Scientist: A phenylalanine sits among the helices of this site, on the histidine-containing phosphotransfer (HPt) domain of a Micrococcaceae protein.

The target is: MSPFDGLPPVPAIPYDDDTVPLLDSAVLHRLYEDLDNDEGVWKVFIRDFVALLPSRLESLRLAMTTGDSAGAMAAVLSLKTSSQMVGAERLADLALELERLIRQKAFDGDPSVVLPRLAAGCLVQIKQCAHQTRFFLELHL

The starting minibinder is: DMEEIIEEVIKENEVEFDEEMEKIRRKFLKDIYKELKKLSPNLSRKEVKRIMKAYVKKFSEDEKEYLKEKQ

Predicted complex (target, then binder):
Amino acid sequence: MSPFDGLPPVPAIPYDDDTVPLLDSAVLHRLYEDLDNDEGVWKVFIRDFVALLPSRLESLRLAMTTGDSAGAMAAVLSLKTSSQMVGAERLADLALELERLIRQKAFDGDPSVVLPRLAAGCLVQIKQCAHQTRFFLELHL
Amino acid sequence: DMEEIIEEVIKENEVEFDEEMEKIRRKFLKDIYKELKKLSPNLSRKEVKRIMKAYVKKFSEDEKEYLKEKQ
Repeated sequence: MSPFDGLPPVPAIPYDDDTVPLLDSAVLHRLYEDLDNDEGVWKVFIRDFVALLPSRLESLRLAMTTGDSAGAMAAVLSLKTSSQMVGAERLADLALELERLIRQKAFDGDPSVVLPRLAAGCLVQIKQCAHQTRFFLELHL
Repeated sequence: DMEEIIEEVIKENEVEFDEEMEKIRRKFLKDIYKELKKLSPNLSRKEVKRIMKAYVKKFSEDEKEYLKEKQ
């Protein structure tokens, strides 16, 4: 008997949604306007986004595996918001789905049990998407 | 300094949240400031503030949308 037979299935983030692009270049160029048409600041924003992905993912993982609900919310919102701003739409969508699960599950159970389970079910796909996103953003720089 | 820029950015965003979400927004902005100073130390105060304003604008818009859907 597997130790998981008596537990409900851990929700998984859908990975095969062809309608959500990995990168939307129009959004990336619209960020330029949000930064007051400052090309230097715009390039710094994009470069820093790429450089920060590993640490943002690690912060999310650490908060979830230690049951830190507030930290997990801050980390997932940081990931979602920054991804939306550079046009990383698939990564942003995955972060949004995880955000919704954190809000729902943190109310319904013990975060020290629930959040590690969500991490186990969700973070591999998010990390894979982040690697792909980084690769394509670097090609556009 | 960091606290001054954060207060300016929040005030200019003109969106208010409850205590719990306000703590999360402030942590979000603190983390961004520290990241920018570490990775891009040559940015001026004005440039740092411009980046942080763009971040908080998107953050606040998304949270307002969530709250409307929750109602």

How do they meet?

Colleague: The binder's second and third helices cover the target's Phe45, Leu77 and Met85, with charged residues around the edges. All structures and binding effects here come from computation, not measurement. Each step alters the baseline, the best binder so far, and the contacts I give for a binder residue are with the target.

Scientist: Take Y66S, in the third helix. Tyr66 rests against Arg100 and Arg103.

Colleague: Predicted affinity is much lower. Ser66 makes no steady contact, and the binder's Glu69 loses its salt bridge to Arg100. Serine is probably too short to lie along the arginines.

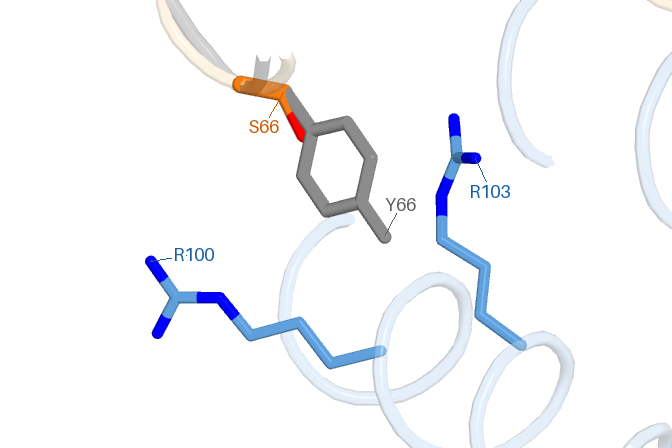
Y66S beside the target's Arg100 and Arg103, with the old side chain gray, the new one orange and target residues blue. Throughout, dashed lines are the polar contacts of just the one model drawn; the text follows the consensus of the predictions, so the two can differ.

Scientist: What about Y66E, facing those arginines, with L43P, where the loop's Leu43 touches Val44?

Colleague: That is predicted to be strongly deleterious. No reliable bound arrangement emerges, so there are no contacts to interpret.

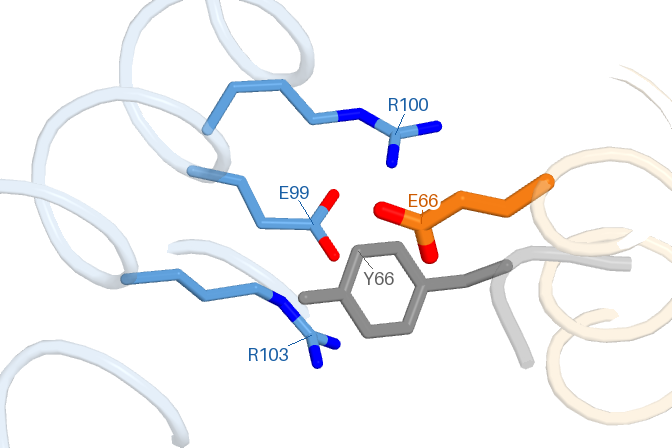
Y66E, laid onto the earlier design's pose, near the target's Glu99, Arg100 and Arg103.

Scientist: And L39Q with Y55R? Leu39, in the second helix, contacts Asp48 and Leu52. Tyr55, in the third, lies on Phe45, Ser82 and Met85 and hydrogen-bonds to Arg56.

Colleague: The binder is far less likely to bind, by the model, and it sits differently. Gln39 hydrogen-bonds to Arg56 and the Phe45 backbone, while Arg55 turns to Gln84. Polar groups may suit these largely hydrophobic spots poorly.

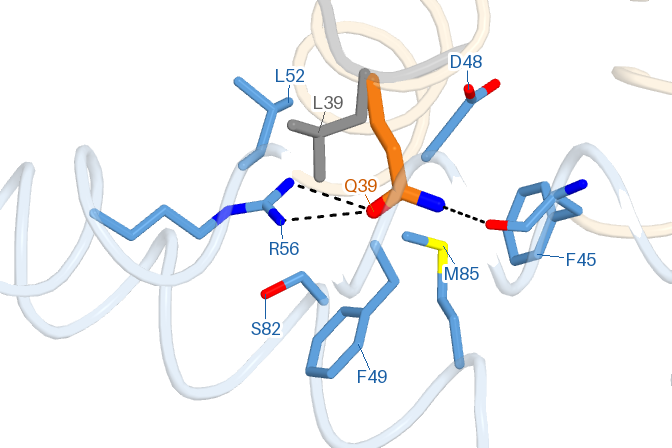
L39Q, with the old binder laid onto the new pose, among the target's Phe45, Asp48, Phe49, Leu52 and Arg56.

Scientist: Suppose Y66E alone replaces the ring on Arg100 and Arg103.

Colleague: Predicted affinity is lower. Despite its opposite charge, Glu66 holds neither arginine steadily, so packing seems to matter more. The loss is milder than with L43P included, suggesting the proline adds harm.

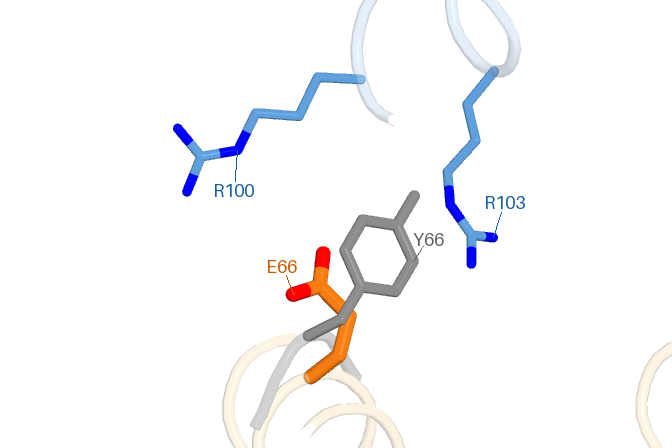
Y66E near the target's Arg100 and Arg103.

Scientist: How about F28V with Y55W? Phe28, in the second helix, covers Leu77, Ser78 and Thr81, and Tyr55 covers Phe45, Ser82 and Met85.

Colleague: The pair is predicted to be neutral, so the baseline stays. Val28 touches Ala74, Leu77 and Ser78. Trp55 leaves Phe45, keeps Ser82 and Met85, and reaches Ser78 and Thr81, perhaps filling space the valine vacates.

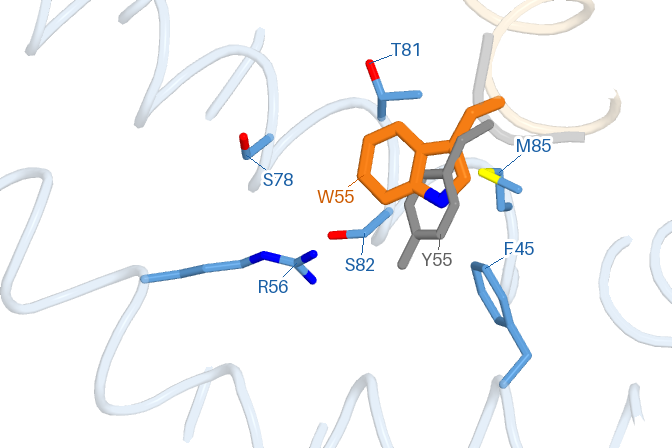
Y55W among the target's Phe45, Arg56, Ser78, Thr81, Ser82 and Met85.

Scientist: What of R50Y? Arg50, in the third helix, leans on Leu35 and forms salt bridges with Asp36 and Asp38.

Colleague: Predicted affinity falls sharply. Tyr50 finds no lasting partner, and this acidic loop probably needs a positive charge opposite it.

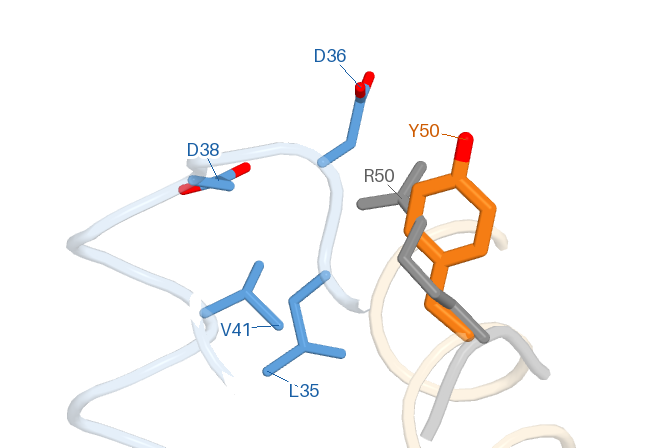
R50Y by the target's Leu35, Asp36, Asp38 and Val41.

Scientist: Now L43K with A54V. Leu43 touches Val44, while Ala54 only grazes Asp34, Leu35 and Met85.

Colleague: By the model, binding is much less likely. Val54 gains a hold on Met85, but Lys43 loses Val44, and the binder's Ser40 stops hydrogen-bonding to Asp48. The loop may be disturbed, though neither replacement is isolated.

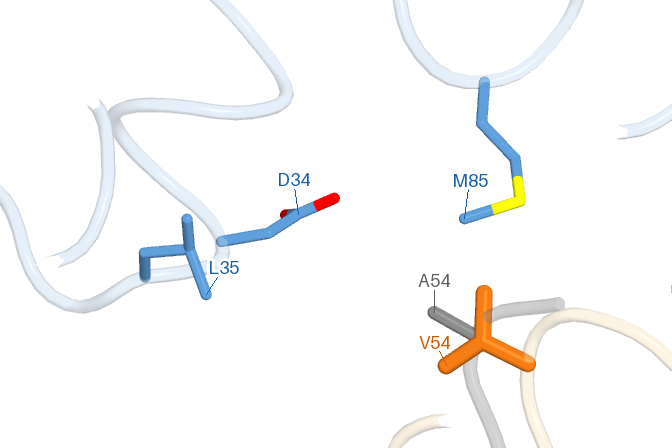
A54V near the target's Asp34, Leu35 and Met85.

Scientist: And F28T with Y66F, changing the ring on Leu77, Ser78 and Thr81 and the ring on the arginines?

Colleague: Together they are predicted to be highly deleterious. Thr28 touches Ala74 and Ser78, and Phe66 keeps only Arg103. The binder's Tyr55 also slips off Phe45, Ser82 and Arg56, so the damage may spread to the center.

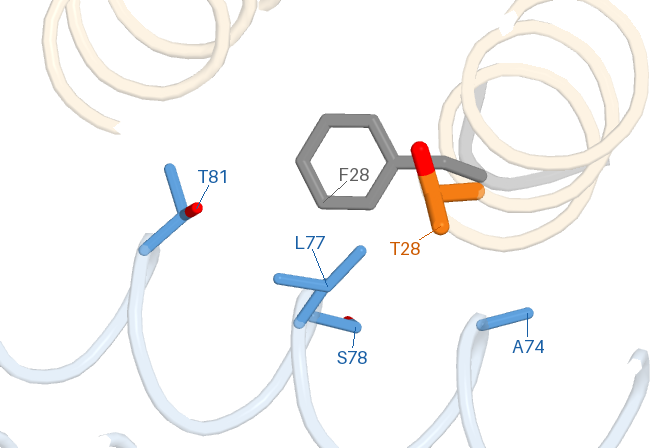
F28T against the target's Ala74, Leu77, Ser78 and Thr81.

Scientist: What does D62N do? Asp62, in the third helix, hydrogen-bonds to Gln84.

Colleague: Predicted affinity is higher, and this becomes the baseline. Asn62 keeps that bond and adds packing on Lys80, while the binder's Met21 reaches Leu77. A neutral amide may be easier to bury than a carboxylate.

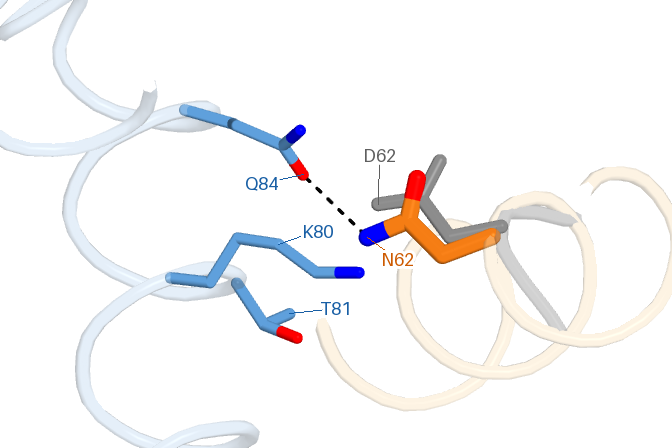
D62N beside the target's Lys80, Thr81 and Gln84.

Scientist: Consider E35R with E47Y. Glu35 touches Leu52 and pairs with Arg56; Glu47 touches Val41 and sits near the like-charged Asp38.

Colleague: Predicted affinity barely moves, so neither is kept. Arg35 lies on Asp48 and Leu52, and Tyr47 stays on Val41. Losing a repulsion may offset losing a salt bridge.

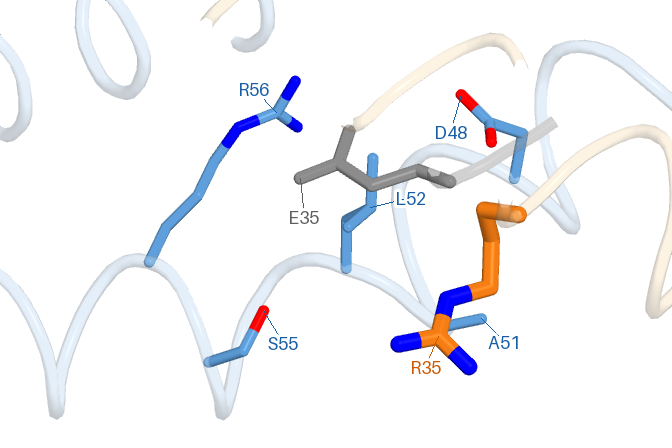
E35R near the target's Asp48, Ala51, Leu52, Ser55 and Arg56.

Scientist: And R50K with S60N? Arg50 bridges to Asp36 and Asp38, while Ser60 has no steady contact.

Colleague: This is predicted to be beneficial, and both join the baseline. Lys50 packs against Leu35 and Asp36 and keeps the Asp38 bridge, Asn60 makes no steady contact, and the binder's Lys57 now pairs with Asp34. That pairing may help, but the credit can't be divided.

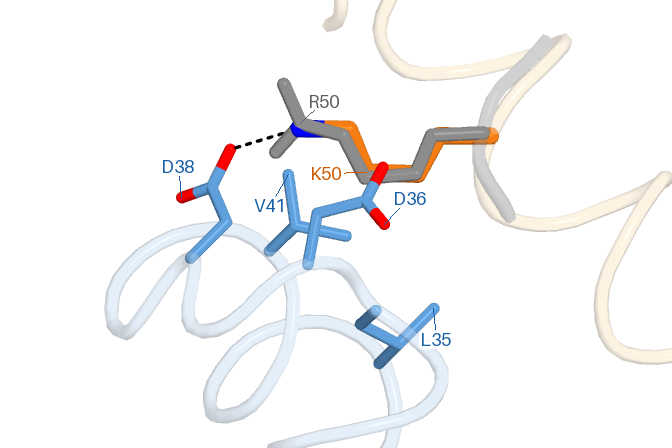
R50K by the target's Leu35, Asp36, Asp38 and Val41.

Scientist: What about E47N with N62Y? Glu47 is on Val41 near Asp38, and Asn62 touches Lys80 and bonds to Gln84.

Colleague: The model makes binding far less likely. Asn47 retains Val41, but Tyr62 merely rests on Gln84, without the hydrogen bond or Lys80. The ring may be too bulky for this polar spot.

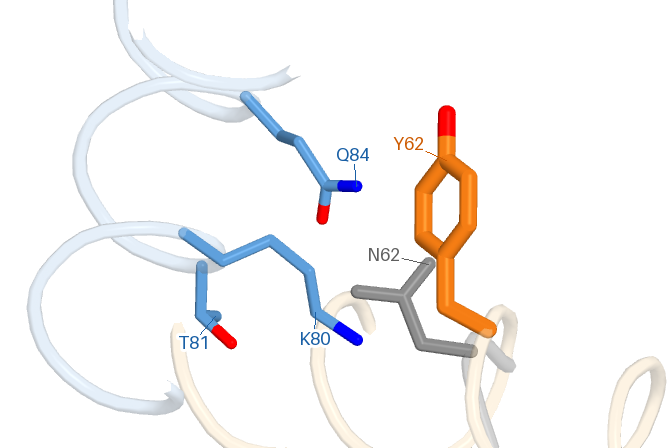
N62Y beside the target's Lys80, Thr81 and Gln84.

Scientist: Take I51G with A54V, both in the third helix. Ile51 sits on Val41 and Phe45; Ala54 brushes Leu35 and Met85.

Colleague: The pair is predicted to be deleterious. Val54 reaches Leu31, Asp34 and Met85, but Gly51 hardly touches anything. Glycine probably leaves a cavity and loosens the helix.

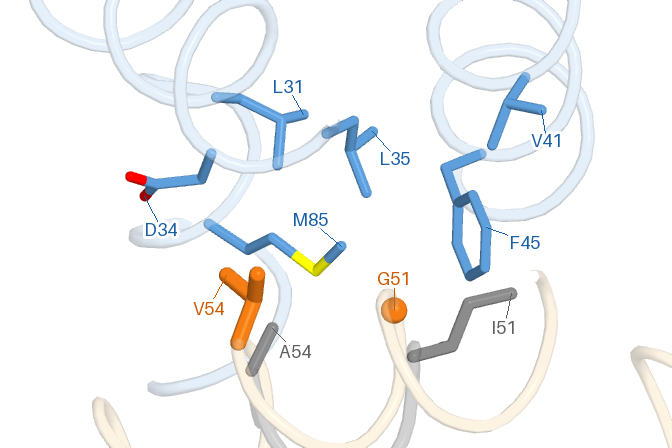
I51G and A54V among the target's Leu31, Asp34, Leu35, Val41, Phe45 and Met85.

Scientist: And F28K alone, replacing the ring on Leu77, Ser78 and Thr81?

Colleague: Predicted affinity drops. Lys28 only skims the surface, and the binder's Ile24 and Lys27 lose Met73 and Ala74, respectively. A flexible, charged chain seems a poor fit for this uncharged patch.

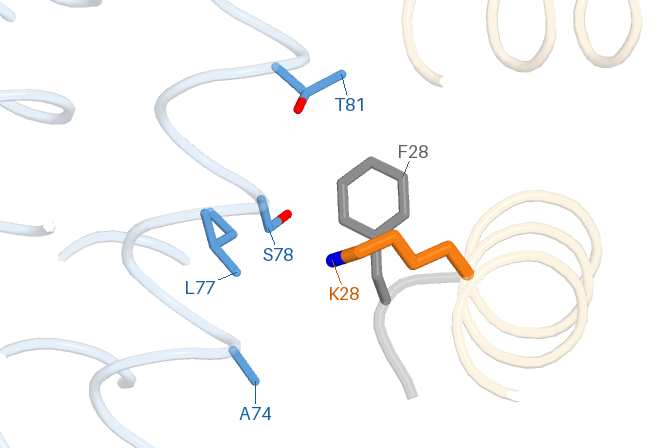
F28K near the target's Ala74, Leu77, Ser78 and Thr81.

Scientist: How about E47N with A54L? Glu47 still faces Val41 and Asp38, and Ala54 scarcely reaches Leu35 and Met85.

Colleague: The result is more likely to bind, by the model, and becomes the baseline. Asn47 keeps Val41 without repelling Asp38, and Leu54 settles on Asp34 and Leu35. Either could help. The binder's Glu35 also trades its Arg56 bridge for packing on Asp48 and Ala51.

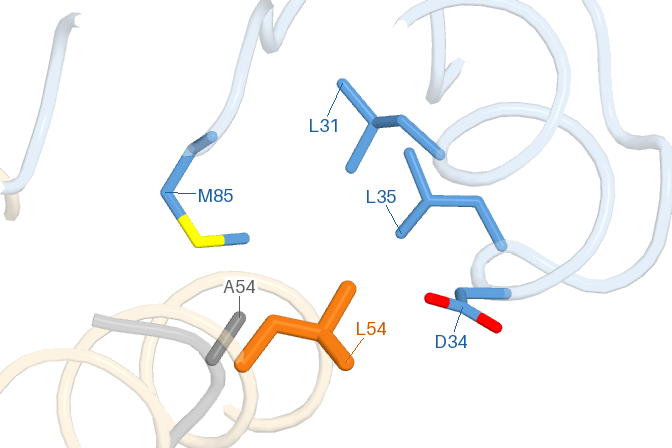
A54L against the target's Leu31, Asp34, Leu35 and Met85.

Scientist: What of I24N with L43I? Ile24, in the second helix, contacts Met73 and Ala74, and Leu43 now just grazes Val41 and Val44.

Colleague: They are predicted to be neutral and aren't carried forward. Asn24 keeps Ala74, and Ile43 brushes Val44. The Met73 contact appears dispensable.

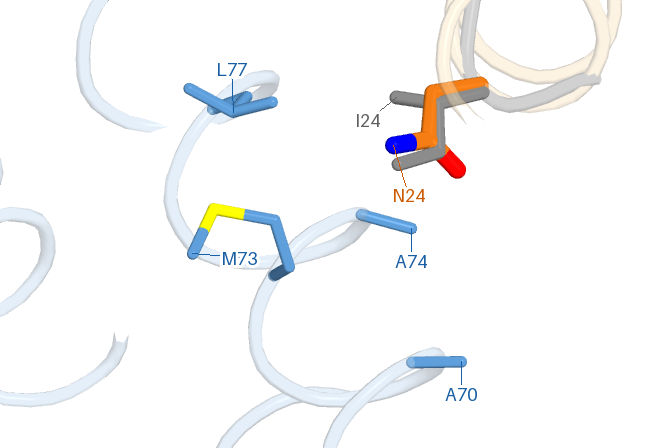
I24N near the target's Ala70, Met73, Ala74 and Leu77.

Scientist: And D31Q with F59M? Asp31 lightly touches Leu52, as Phe59 does Leu77 and Thr81.

Colleague: Predicted affinity is far lower. Gln31 has no steady contact and Met59 skims Thr81. Such small contact changes don't explain the loss.

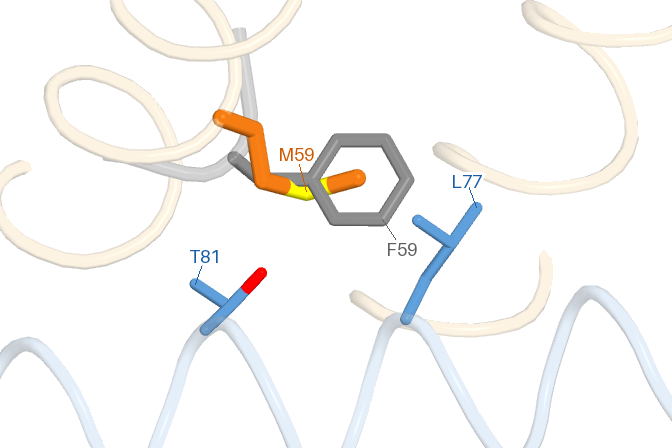
F59M near the target's Leu77 and Thr81.

Scientist: What about F28H with L36R? Phe28 now lies on Ser78 and Thr81, and nearby Leu36 meets Asp48 through packing and a backbone hydrogen bond.

Colleague: Predicted affinity is essentially unchanged, so the baseline stands. His28 touches Leu77 and Ser78 and bonds to the Ala74 backbone, while Arg36 forms a salt bridge with Asp48. These polar links may simply compensate for the contacts lost.

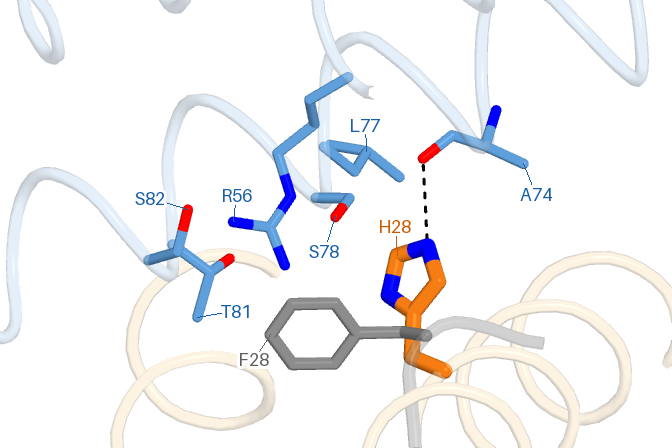
F28H among the target's Arg56, Ala74, Leu77, Ser78, Thr81 and Ser82.

Scientist: Which design is best overall?

Colleague: The one carrying E47N, R50K, A54L, S60N and D62N. Its modelled interface is confident, and its predicted affinity is far above the start's.

Its sequence is: DMEEIIEEVIKENEVEFDEEMEKIRRKFLKDIYKELKKLSPNLSRKNVKKIMKLYVKKFNENEKEYLKEKQ

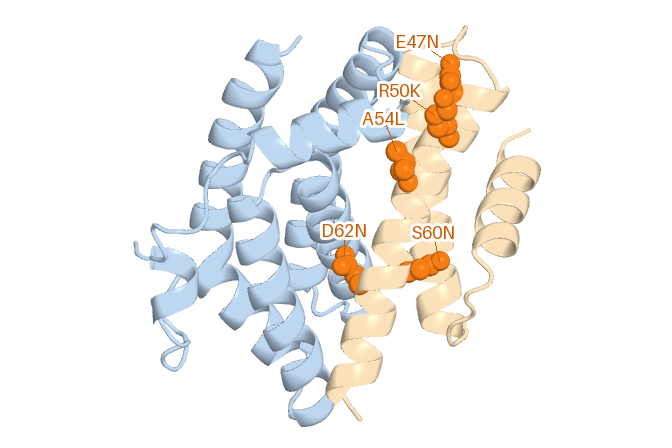
The final complex, target pale blue and binder pale orange, with side chains that differ from the start as orange spheres.

Scientist: So what does this target want from a binder?

Colleague: The predictions favor a hydrophobic center: the binder's Ile51 and an aromatic at 55 over the target's Val41, Phe45 and Met85, with Leu54 against Leu35. Binder position 28 suits phenylalanine, though valine and histidine are tolerated in particular pairings. At the edges, they favor a positive residue at 50 facing the target's acidic loop, a small amide at 62 bonding to Gln84, tyrosine at 66 against Arg103, and perhaps a neutral residue at 47.

They disfavor serine or glutamate at 66, tyrosine at 50 and lysine at 28. On the weaker evidence of paired replacements, also avoid glycine at 51, a bulky ring at 62, proline or lysine at 43, and changing 39 and 55 to glutamine and arginine, or 31 and 59 to glutamine and methionine.